Reading an antibody interface with a DUF1491 family protein

The target is a DUF1491 family protein from Alphaproteobacteria, or possibly one domain of it: MHDIQAKLLLSVQRALLGAVSSRLRAVTCRWEGVGITLRFVFDGEPADLDFEDAGIVAAEVAADFPAPWTVDEDIARLDYPDDLRPGALALWAFRRKESAMTGNPR

The starting binder is an antibody Fv with heavy and light variable domains: VH: EVQLVQSGAEVKKPGESLKISCKGSGYTLSSDWIGWVRQMPGKGLEWMGDINLNNSKTYYSEKFKVQVTISADKSISTAYLQWSSLKASDTAMYYCARRAEDNNQRFEYWGQGTLVTVSS VL: DIVMTQTPLSLSVTPGQPASISCRSSQSLRDFNGTNFLHWYLQKPGQSPQLLIYEGSKRAEGVPDRFSGSGSGTDFTLKISRVEAEDVGVYYCMQGFQRPLTFGQGTKVEIK

Structure prediction before any mutation:
């Protein structure tokens, strides 16, 4: 039995090693056809490095899937404490630990 | 209300450059893919490529990859289709289209089209 | 590239009669979720294309229920139960399964 969901989640989670900044609140993903979407949600305006890191993660995930699969990153801003769920894709690969004691406003 | 408004019709000569535009309004842009579709006179629809307005990631049909450049300006919600040197065979209607929010590869909203005429 | 083949390429229909258009793909359009990435568009004379049916069988918003889609995998059918004058135009199937996105040749529907 081929489990595309487990393959995708393991690929994304491995690709995120060393690529999670303190501003990254969540990474969710899905597939449609042979297109994979990775959604990165940041606390505050994403910097150039955040776009670069997301691109590297997407490239590493793409390396685990044969042609003609594609992997596209989608980068969004949603500041803590706004609710992550309305914009989340079906599969959760990363969720930042968020609490009032650790997420103090600036 | 989602709208895609394209730049006006163009009459050009072979060898001239051209950049046409597709401006979106009435929606959020966080995950917005705009596709370009060519329709030659009396012919069917051909997908040319698409671009993500958020990060400018671009995919091309192999047929069009060296013929055109697709680009975007996120600050004004605009995608572009550009030729460096037009040929008479580029005479066609060019549509932009936005994919549905819940499907990254079907087109729910279409621009009105830009007629490009290239003749001596 | 996925090749999309429509038949017939032209269809002349008496008003009020049914019409049926076939679309065949060179490979399955059904993804690992079981969704069929086949979409139908109508281009009325002088207009932009508009979405009619998506994912093989789902009607787009505002599309009358006389339009229905069926099929799975590689073989898909668009049916119009009772053709009206406003239904004239060219019908295209399109696959959204993978890039490059590809269209069928189109089926021109006319009233006789």
């Amino acid at each position: 039995m081929h489990d595309i969901q487990a393959k995708l989640l393991l690929s994304v989670q491995r690709a995120l090693l060393g690529a999670v900044s303190s501003r990254l609140r969540a990474v969710t993903c899905r597939w449609e056809g042979v297109g994979i979407t990775l959604r990165f949600v940041f606390d505050g305006e994403p910097a150039d490095l955040d776009f670069e890191d997301a691109g590297i993660v997407a490239a590493e995930v793409a390396a685990d899937f044969p042609a003609p699969w594609t992997v596209d990153e989608d980068i969004a801003r949603l500041d803590y404490p706004d609710d992550l769920r309305p914009g989340a894709l079906a599969l959760w690969a990363f969720r930042r630990k968020e609490s009032a004691m650790t997420g103090n406003p600036r | 209300e989602v709208q895609l408004v394209q730049s006006g019709a163009e009459v050009k000569k072979p060898g001239e450059s051209l950049k046409i535009s597709c401006k979106g309004s009435g929606y959020t842009l966080s995950s917005d893919w705009i596709g370009w579709v060519r329709q030659m006179p009396g012919k069917g629809l051909e997908w040319m490529g698409d671009i993500n307005l958020n990060n400018s990631k671009t995919y091309y049909s192999e047929k069009f990859k060296v013929q055109v450049t697709i680009s975007a300006d996120k600050s004004i919600s605009t995608a572009y289709l550009q030729w460096s040197s037009l040929k008479a065979s580029d005479t066609a209607m060019y549509y932009c289209a936005r994919r549905a929010e819940d499907n990254n590869q079907r087109f729910e909203y279409w621009g009105q089209g830009t007629l490009v005429t290239v003749s001596s | 590239d996925i090749v999309m083949t429509q038949t017939p390429l032209s269809l002349s229909v008496t008003p009020g009669q049914p019409a049926s258009i076939s679309c065949r793909s060179s490979q399955s359009l059904r993804d690992f979720n079981g969704t069929n990435f086949l979409h139908w568009y109508l281009q009325k004379p002088g207009q932009s294309p508009q979405l009619l049916i998506y994912e093989g069988s789902k009607r787009a918003e505002g599309v009358p229920d006389r339009f229905s889609g069926s099929g799975s995998g590689t073989d898909f059918t668009l049916k119009i139960s009772r053709v009206e004058a406003e239904d004239v135009g060219v019908y295209y199937c399109m696959q959204g399964f993978q890039r490059p996105l590809t269209f069928g040749q189109g089926t021109k529907v006319e009233i006789k």

The site centers on two stretches of the target: a strand and loop from Trp31 to Val34, and a loop and strand from Pro68 to Glu73. The light chain covers the first and reaches into the second, while the heavy chain mainly faces the second, including its acidic Asp72 and Glu73. Residues are numbered sequentially along each chain, not by an antibody scheme. All structures and binding changes here are computed predictions, not measurements.

What happens when light F97L puts a leucine in CDR-L3? The substitution is computed to be strongly unfavorable. In the parent sequence, meaning the best design so far, light Phe97 rests against target Gly33 and Val34 and shares a backbone hydrogen bond with Val34. The variant cannot be placed reliably, so its contacts are unknown. A flat ring may cover the exposed backbone at a glycine better than a branched side chain does.

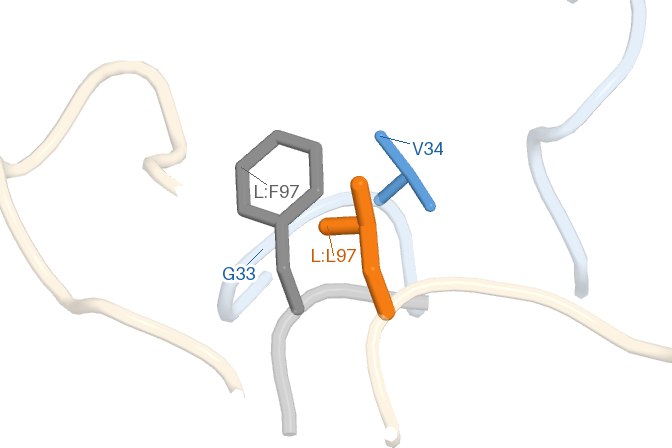
Light F97L beside target Gly33 and Val34, with the old side chain in gray, the new one in orange and target residues in blue. In every panel, a dashed line is a polar contact in that particular model; some don't hold up in repeat predictions, and the text doesn't count them.

How does heavy Y59W, an exchange of aromatic rings in CDR-H2, fare? It too is computed to be strongly unfavorable. Heavy Tyr59 lies against target Thr70 and Asp72 and hydrogen bonds to the latter, whereas the variant yields no dependable binding arrangement. Tryptophan is larger and lacks the hydroxyl, and either difference could be responsible.

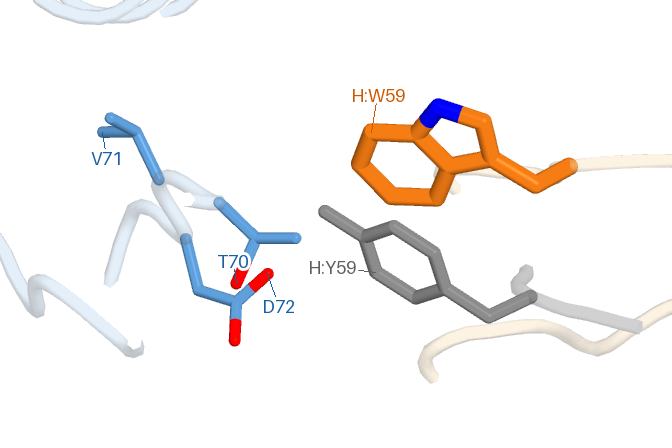
Heavy Y59W with target Thr70, Val71 and Asp72.

What does light F32R do in CDR-L1? The computed effect is strongly unfavorable, and the starting design remains the parent sequence. Light Phe32 sits against target Ile4, Trp31 and Trp69, and with arginine there is no trustworthy pose to inspect. One inference is that a long, positively charged side chain suits this hydrophobic patch poorly.

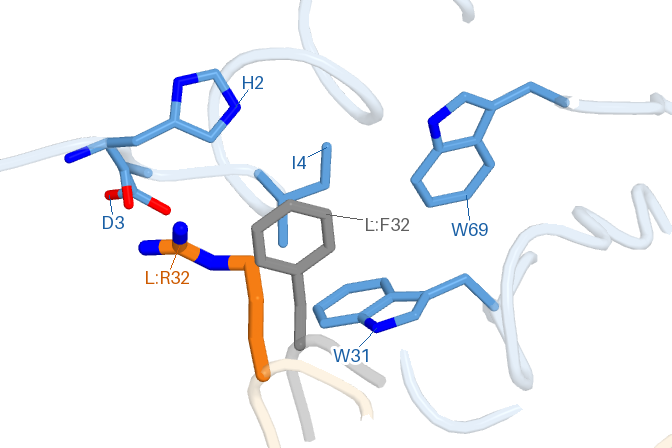
Light F32R laid onto the earlier design's pose, near target residues including Ile4, Trp31 and Trp69.

What about arginine in CDR-H1, through heavy W33R? This substitution is computed to be strongly favorable and enters the parent sequence. Heavy Trp33 simply leans on target Asp72, while arginine keeps that contact and adds a salt bridge.

The neighbors rearrange as well. Heavy Lys57 and Tyr59 give up their contacts with target Asp72. New hydrogen bonds join heavy Tyr59 to the backbone of target Val71, heavy Asn52 to the backbone of target Glu73, and heavy Asn55 to that same glutamate. The gain could come from the charge pairing, or from removing a bulky ring so that CDR-H2 can settle along the strand.

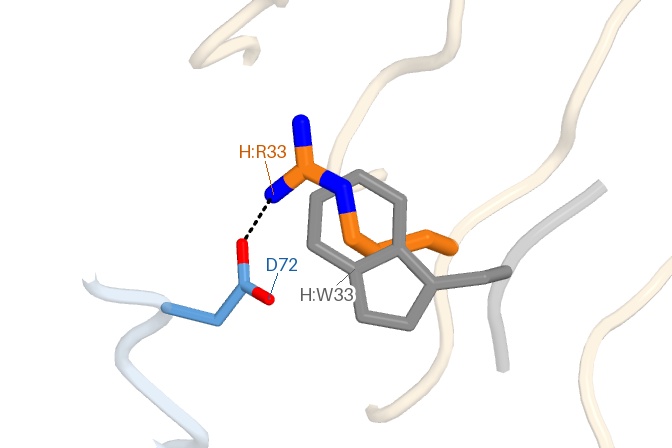
Heavy W33R next to target Asp72.

Does heavy S56G, which removes a side chain in CDR-H2, change anything? It is computed to be neutral, so serine stays. Neither residue keeps a consistent contact with the target, which probably explains the indifference.

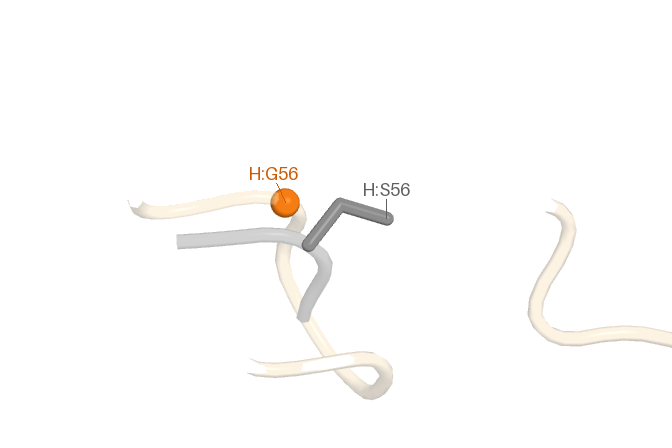
Heavy S56G, with no target residue close enough to be drawn.

What follows when light N33Q lengthens an amide side chain in CDR-L1? The round is computed to be unfavorable, and asparagine is retained. Both residues touch target Trp31 and hydrogen bond to its backbone, so the contacts do not explain the loss. Perhaps the longer, more flexible glutamine pays more to hold the same geometry.

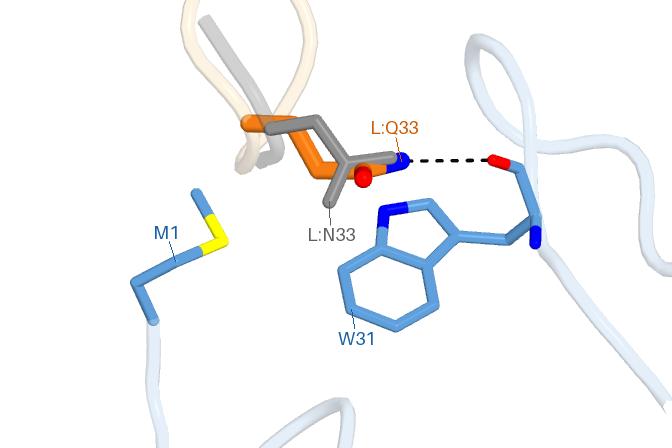
Light N33Q with target Met1 and Trp31.

How does the interface respond to an acid, introduced by light F32D? The computed result is neutral, and the parent sequence keeps phenylalanine. Aspartate still touches target Trp31 but no longer reaches Ile4 or Trp69. The ring therefore appears dispensable here, and lost hydrophobic contact alone is a doubtful explanation for the earlier arginine result. Length or the sign of the charge may matter, although the two substitutions are made in different parent sequences.

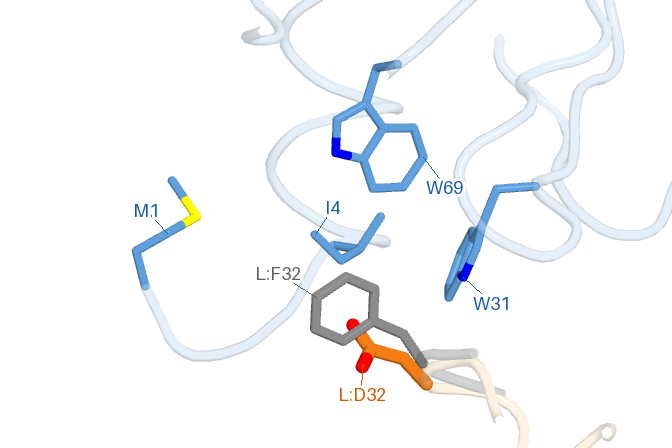
Light F32D with target Met1, Ile4, Trp31 and Trp69.

What if heavy N52D turns an amide in CDR-H2 into an acid? This is computed to be neutral and is not carried forward. Heavy Asn52 hydrogen bonds to the backbone of target Glu73, but the variant adopts a different pose, in which Asp52 only grazes target Leu89. A similar outcome from another pose is no evidence that aspartate fits the original one, where it would lie beside an acidic strand.

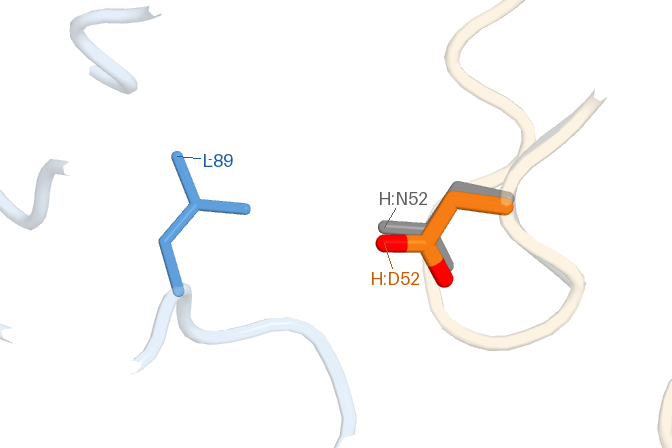
Heavy N52D near target Leu89, with the old binder laid onto the new pose.

Where does heavy N103S, in CDR-H3, lead? Computed to be favorable, it becomes part of the parent sequence. Heavy Asn103 hydrogen bonds to target Thr37, while the shorter serine bonds to target Glu32. Heavy Arg99 also gains a salt bridge with target Asp74, though it comes close to the like charge of target Arg39. A hydroxyl is a good partner for a carboxylate, but the benefit may also reflect a wider adjustment of the loop.

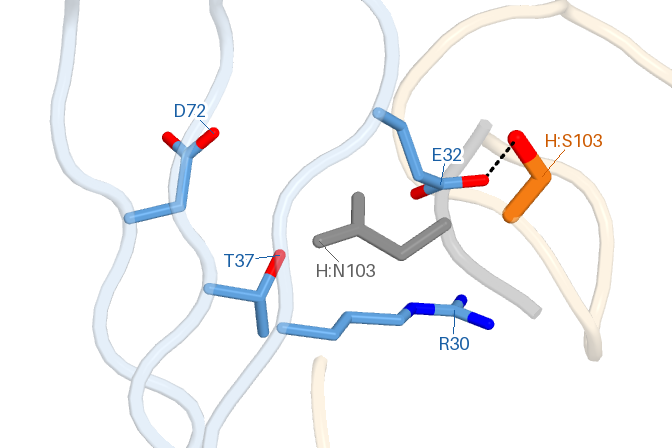
Heavy N103S among target Arg30, Glu32, Thr37 and Asp72.

What comes of placing a ring beside target Trp31 with light N33F? The substitution is computed to be unfavorable and is dropped. Phenylalanine still touches Trp31, but its side chain cannot make asparagine's hydrogen bond to the target backbone. Nearby, light Asp31 loses its packing against target Gly33, and light Phe32 parts from target Ile4. Together with the glutamine result, this suggests that the position needs both a short side chain and a hydrogen bonding group.

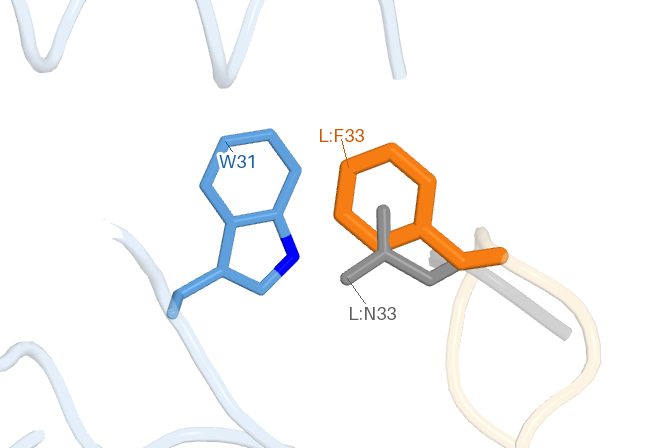
Light N33F beside target Trp31.

How does heavy S31H play out in CDR-H1? Its computed effect is neutral, leaving serine in place. Heavy Ser31 touches target Asp74 and hydrogen bonds to it, whereas histidine keeps the contact without the bond. That bond seems to contribute little, or the larger side chain makes up for it.

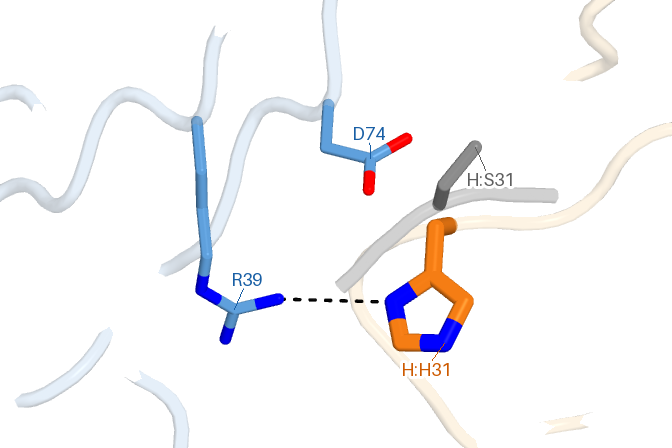
Heavy S31H with target Arg39 and Asp74.

What happens when heavy R33N replaces the arginine facing target Asp72? The change is computed to be neutral, and arginine is kept. The salt bridge disappears, and asparagine makes only glancing contact with Asp72. This changes how heavy W33R should be read. Since a small, uncharged residue does about as well, the earlier gain may owe more to the departure of tryptophan than to the new charge pair.

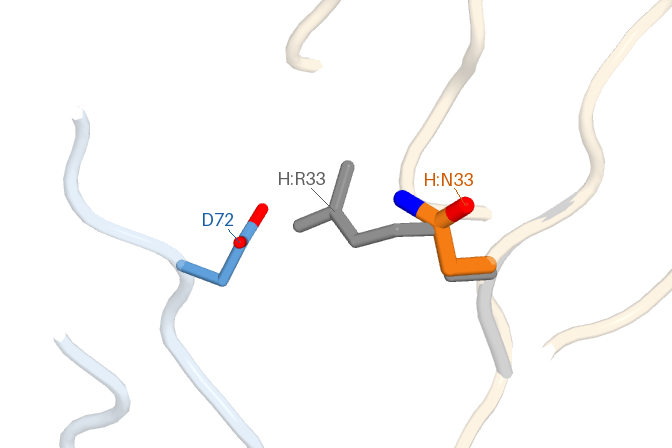
Heavy R33N next to target Asp72.

What does a longer, nonpolar side chain do in heavy S30M? This round is computed to be neutral, with no change to the parent sequence. Heavy Ser30 touches target Ala76 and shares a backbone hydrogen bond with target Ile75. Methionine lacks that bond and lies against target Arg39 and Ala76, in what looks like an even trade.

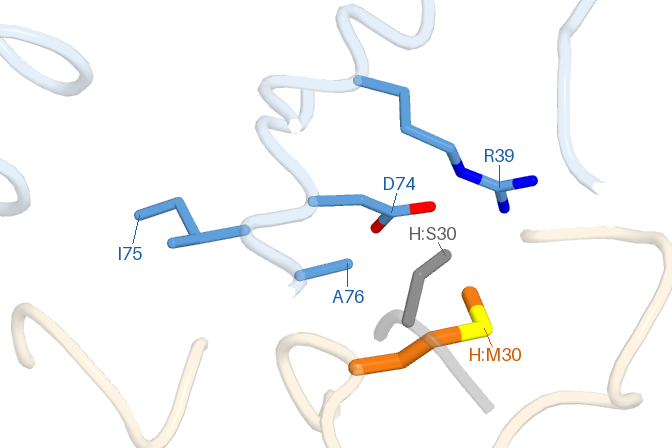
Heavy S30M with target Arg39, Asp74, Ile75 and Ala76.

How does a small polar residue fare in CDR-L3, with light F97T? It is computed to be unfavorable, so phenylalanine stays. Threonine preserves the backbone hydrogen bond with target Val34 but loses the packing against Gly33 and Val34. Light Asp31 also stops packing against target Gly33, and light Phe32 separates from target Trp31 and Trp69, while the backbone of heavy Ser31 gains a hydrogen bond to target Asp74. With leucine also disfavored, the ring seems to matter, perhaps by seating the light chain on this loop.

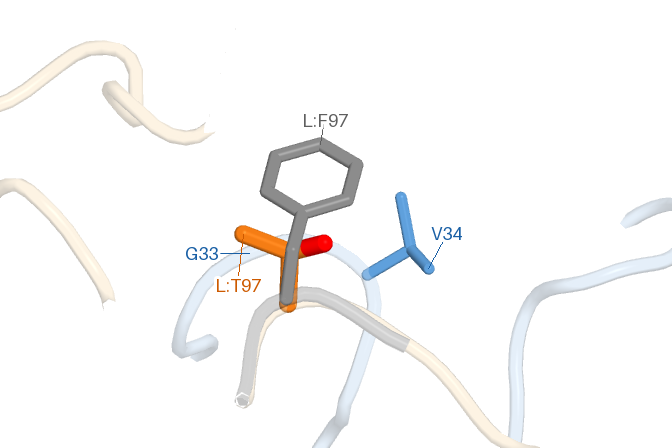
Light F97T beside target Gly33 and Val34.

What results when heavy N54Q lengthens an amide in CDR-H2? The substitution is computed to be favorable and is carried forward. Heavy Asn54 touches target Phe51, whereas glutamine lies against target Ile75 and hydrogen bonds to its backbone. The extra reach plausibly extends the row of bonds along this strand. Elsewhere, heavy Arg99 loses its salt bridge with target Asp74 and moves away from target Arg39, and light Glu55 is no longer close to target Glu32. Relief of these like charges may contribute too.

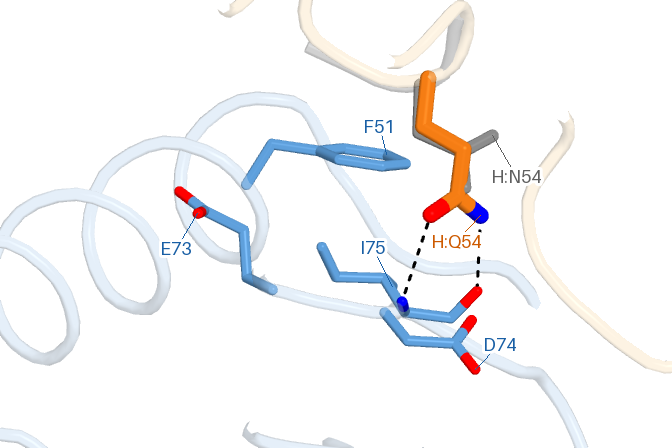
Heavy N54Q with target Phe51, Glu73, Asp74 and Ile75.

The best design overall carries heavy W33R/N54Q/N103S with an unchanged light chain. Relative to the start, this combination is computed to be strongly favorable, and its interface is predicted with confidence. Its sequence is: VH: EVQLVQSGAEVKKPGESLKISCKGSGYTLSSDRIGWVRQMPGKGLEWMGDINLQNSKTYYSEKFKVQVTISADKSISTAYLQWSSLKASDTAMYYCARRAEDSNQRFEYWGQGTLVTVSS VL: DIVMTQTPLSLSVTPGQPASISCRSSQSLRDFNGTNFLHWYLQKPGQSPQLLIYEGSKRAEGVPDRFSGSGSGTDFTLKISRVEAEDVGVYYCMQGFQRPLTFGQGTKVEIK

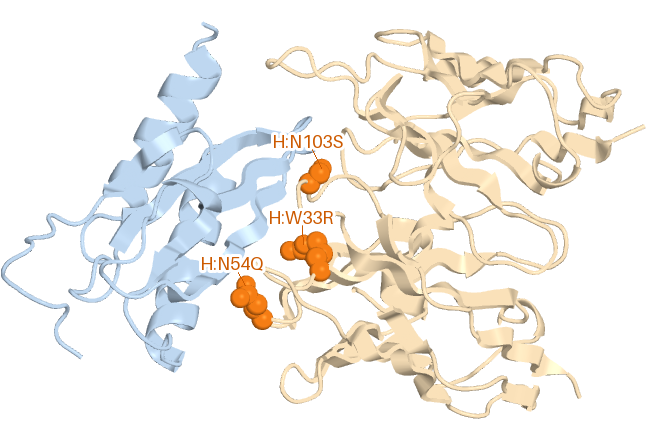
The whole final complex, with the target in pale blue, the binder in pale orange and the side chains of heavy W33R/N54Q/N103S as orange spheres.

So what does this target want from a binder? Around target Trp31 to Val34, the predictions favor phenylalanine at light 97 to cover the loop and a short amide at light 33 to bond to the backbone. Light 32 accepts phenylalanine or aspartate. At heavy 103, they favor a small hydroxyl side chain facing target Glu32.

Along target Thr70 to Ile75, they favor polar side chains that reach the backbone: heavy Tyr59 and Lys57 at target Val71, heavy Asn52 at target Glu73, and heavy Gln54 at target Ile75. Heavy Arg33 and light Arg99 pair with target Asp72, although asparagine serves about as well at heavy 33. Heavy 30, 31 and 56 tolerate the substitutions tried.

The predictions argue against tryptophan at heavy 33 or 59, arginine at light 32, glutamine or phenylalanine at light 33, and leucine or threonine at light 97. Overall, they favor a binder that keeps a ring over the target's Gly33 loop and meets the exposed backbone with polar side chains whose length suits each position.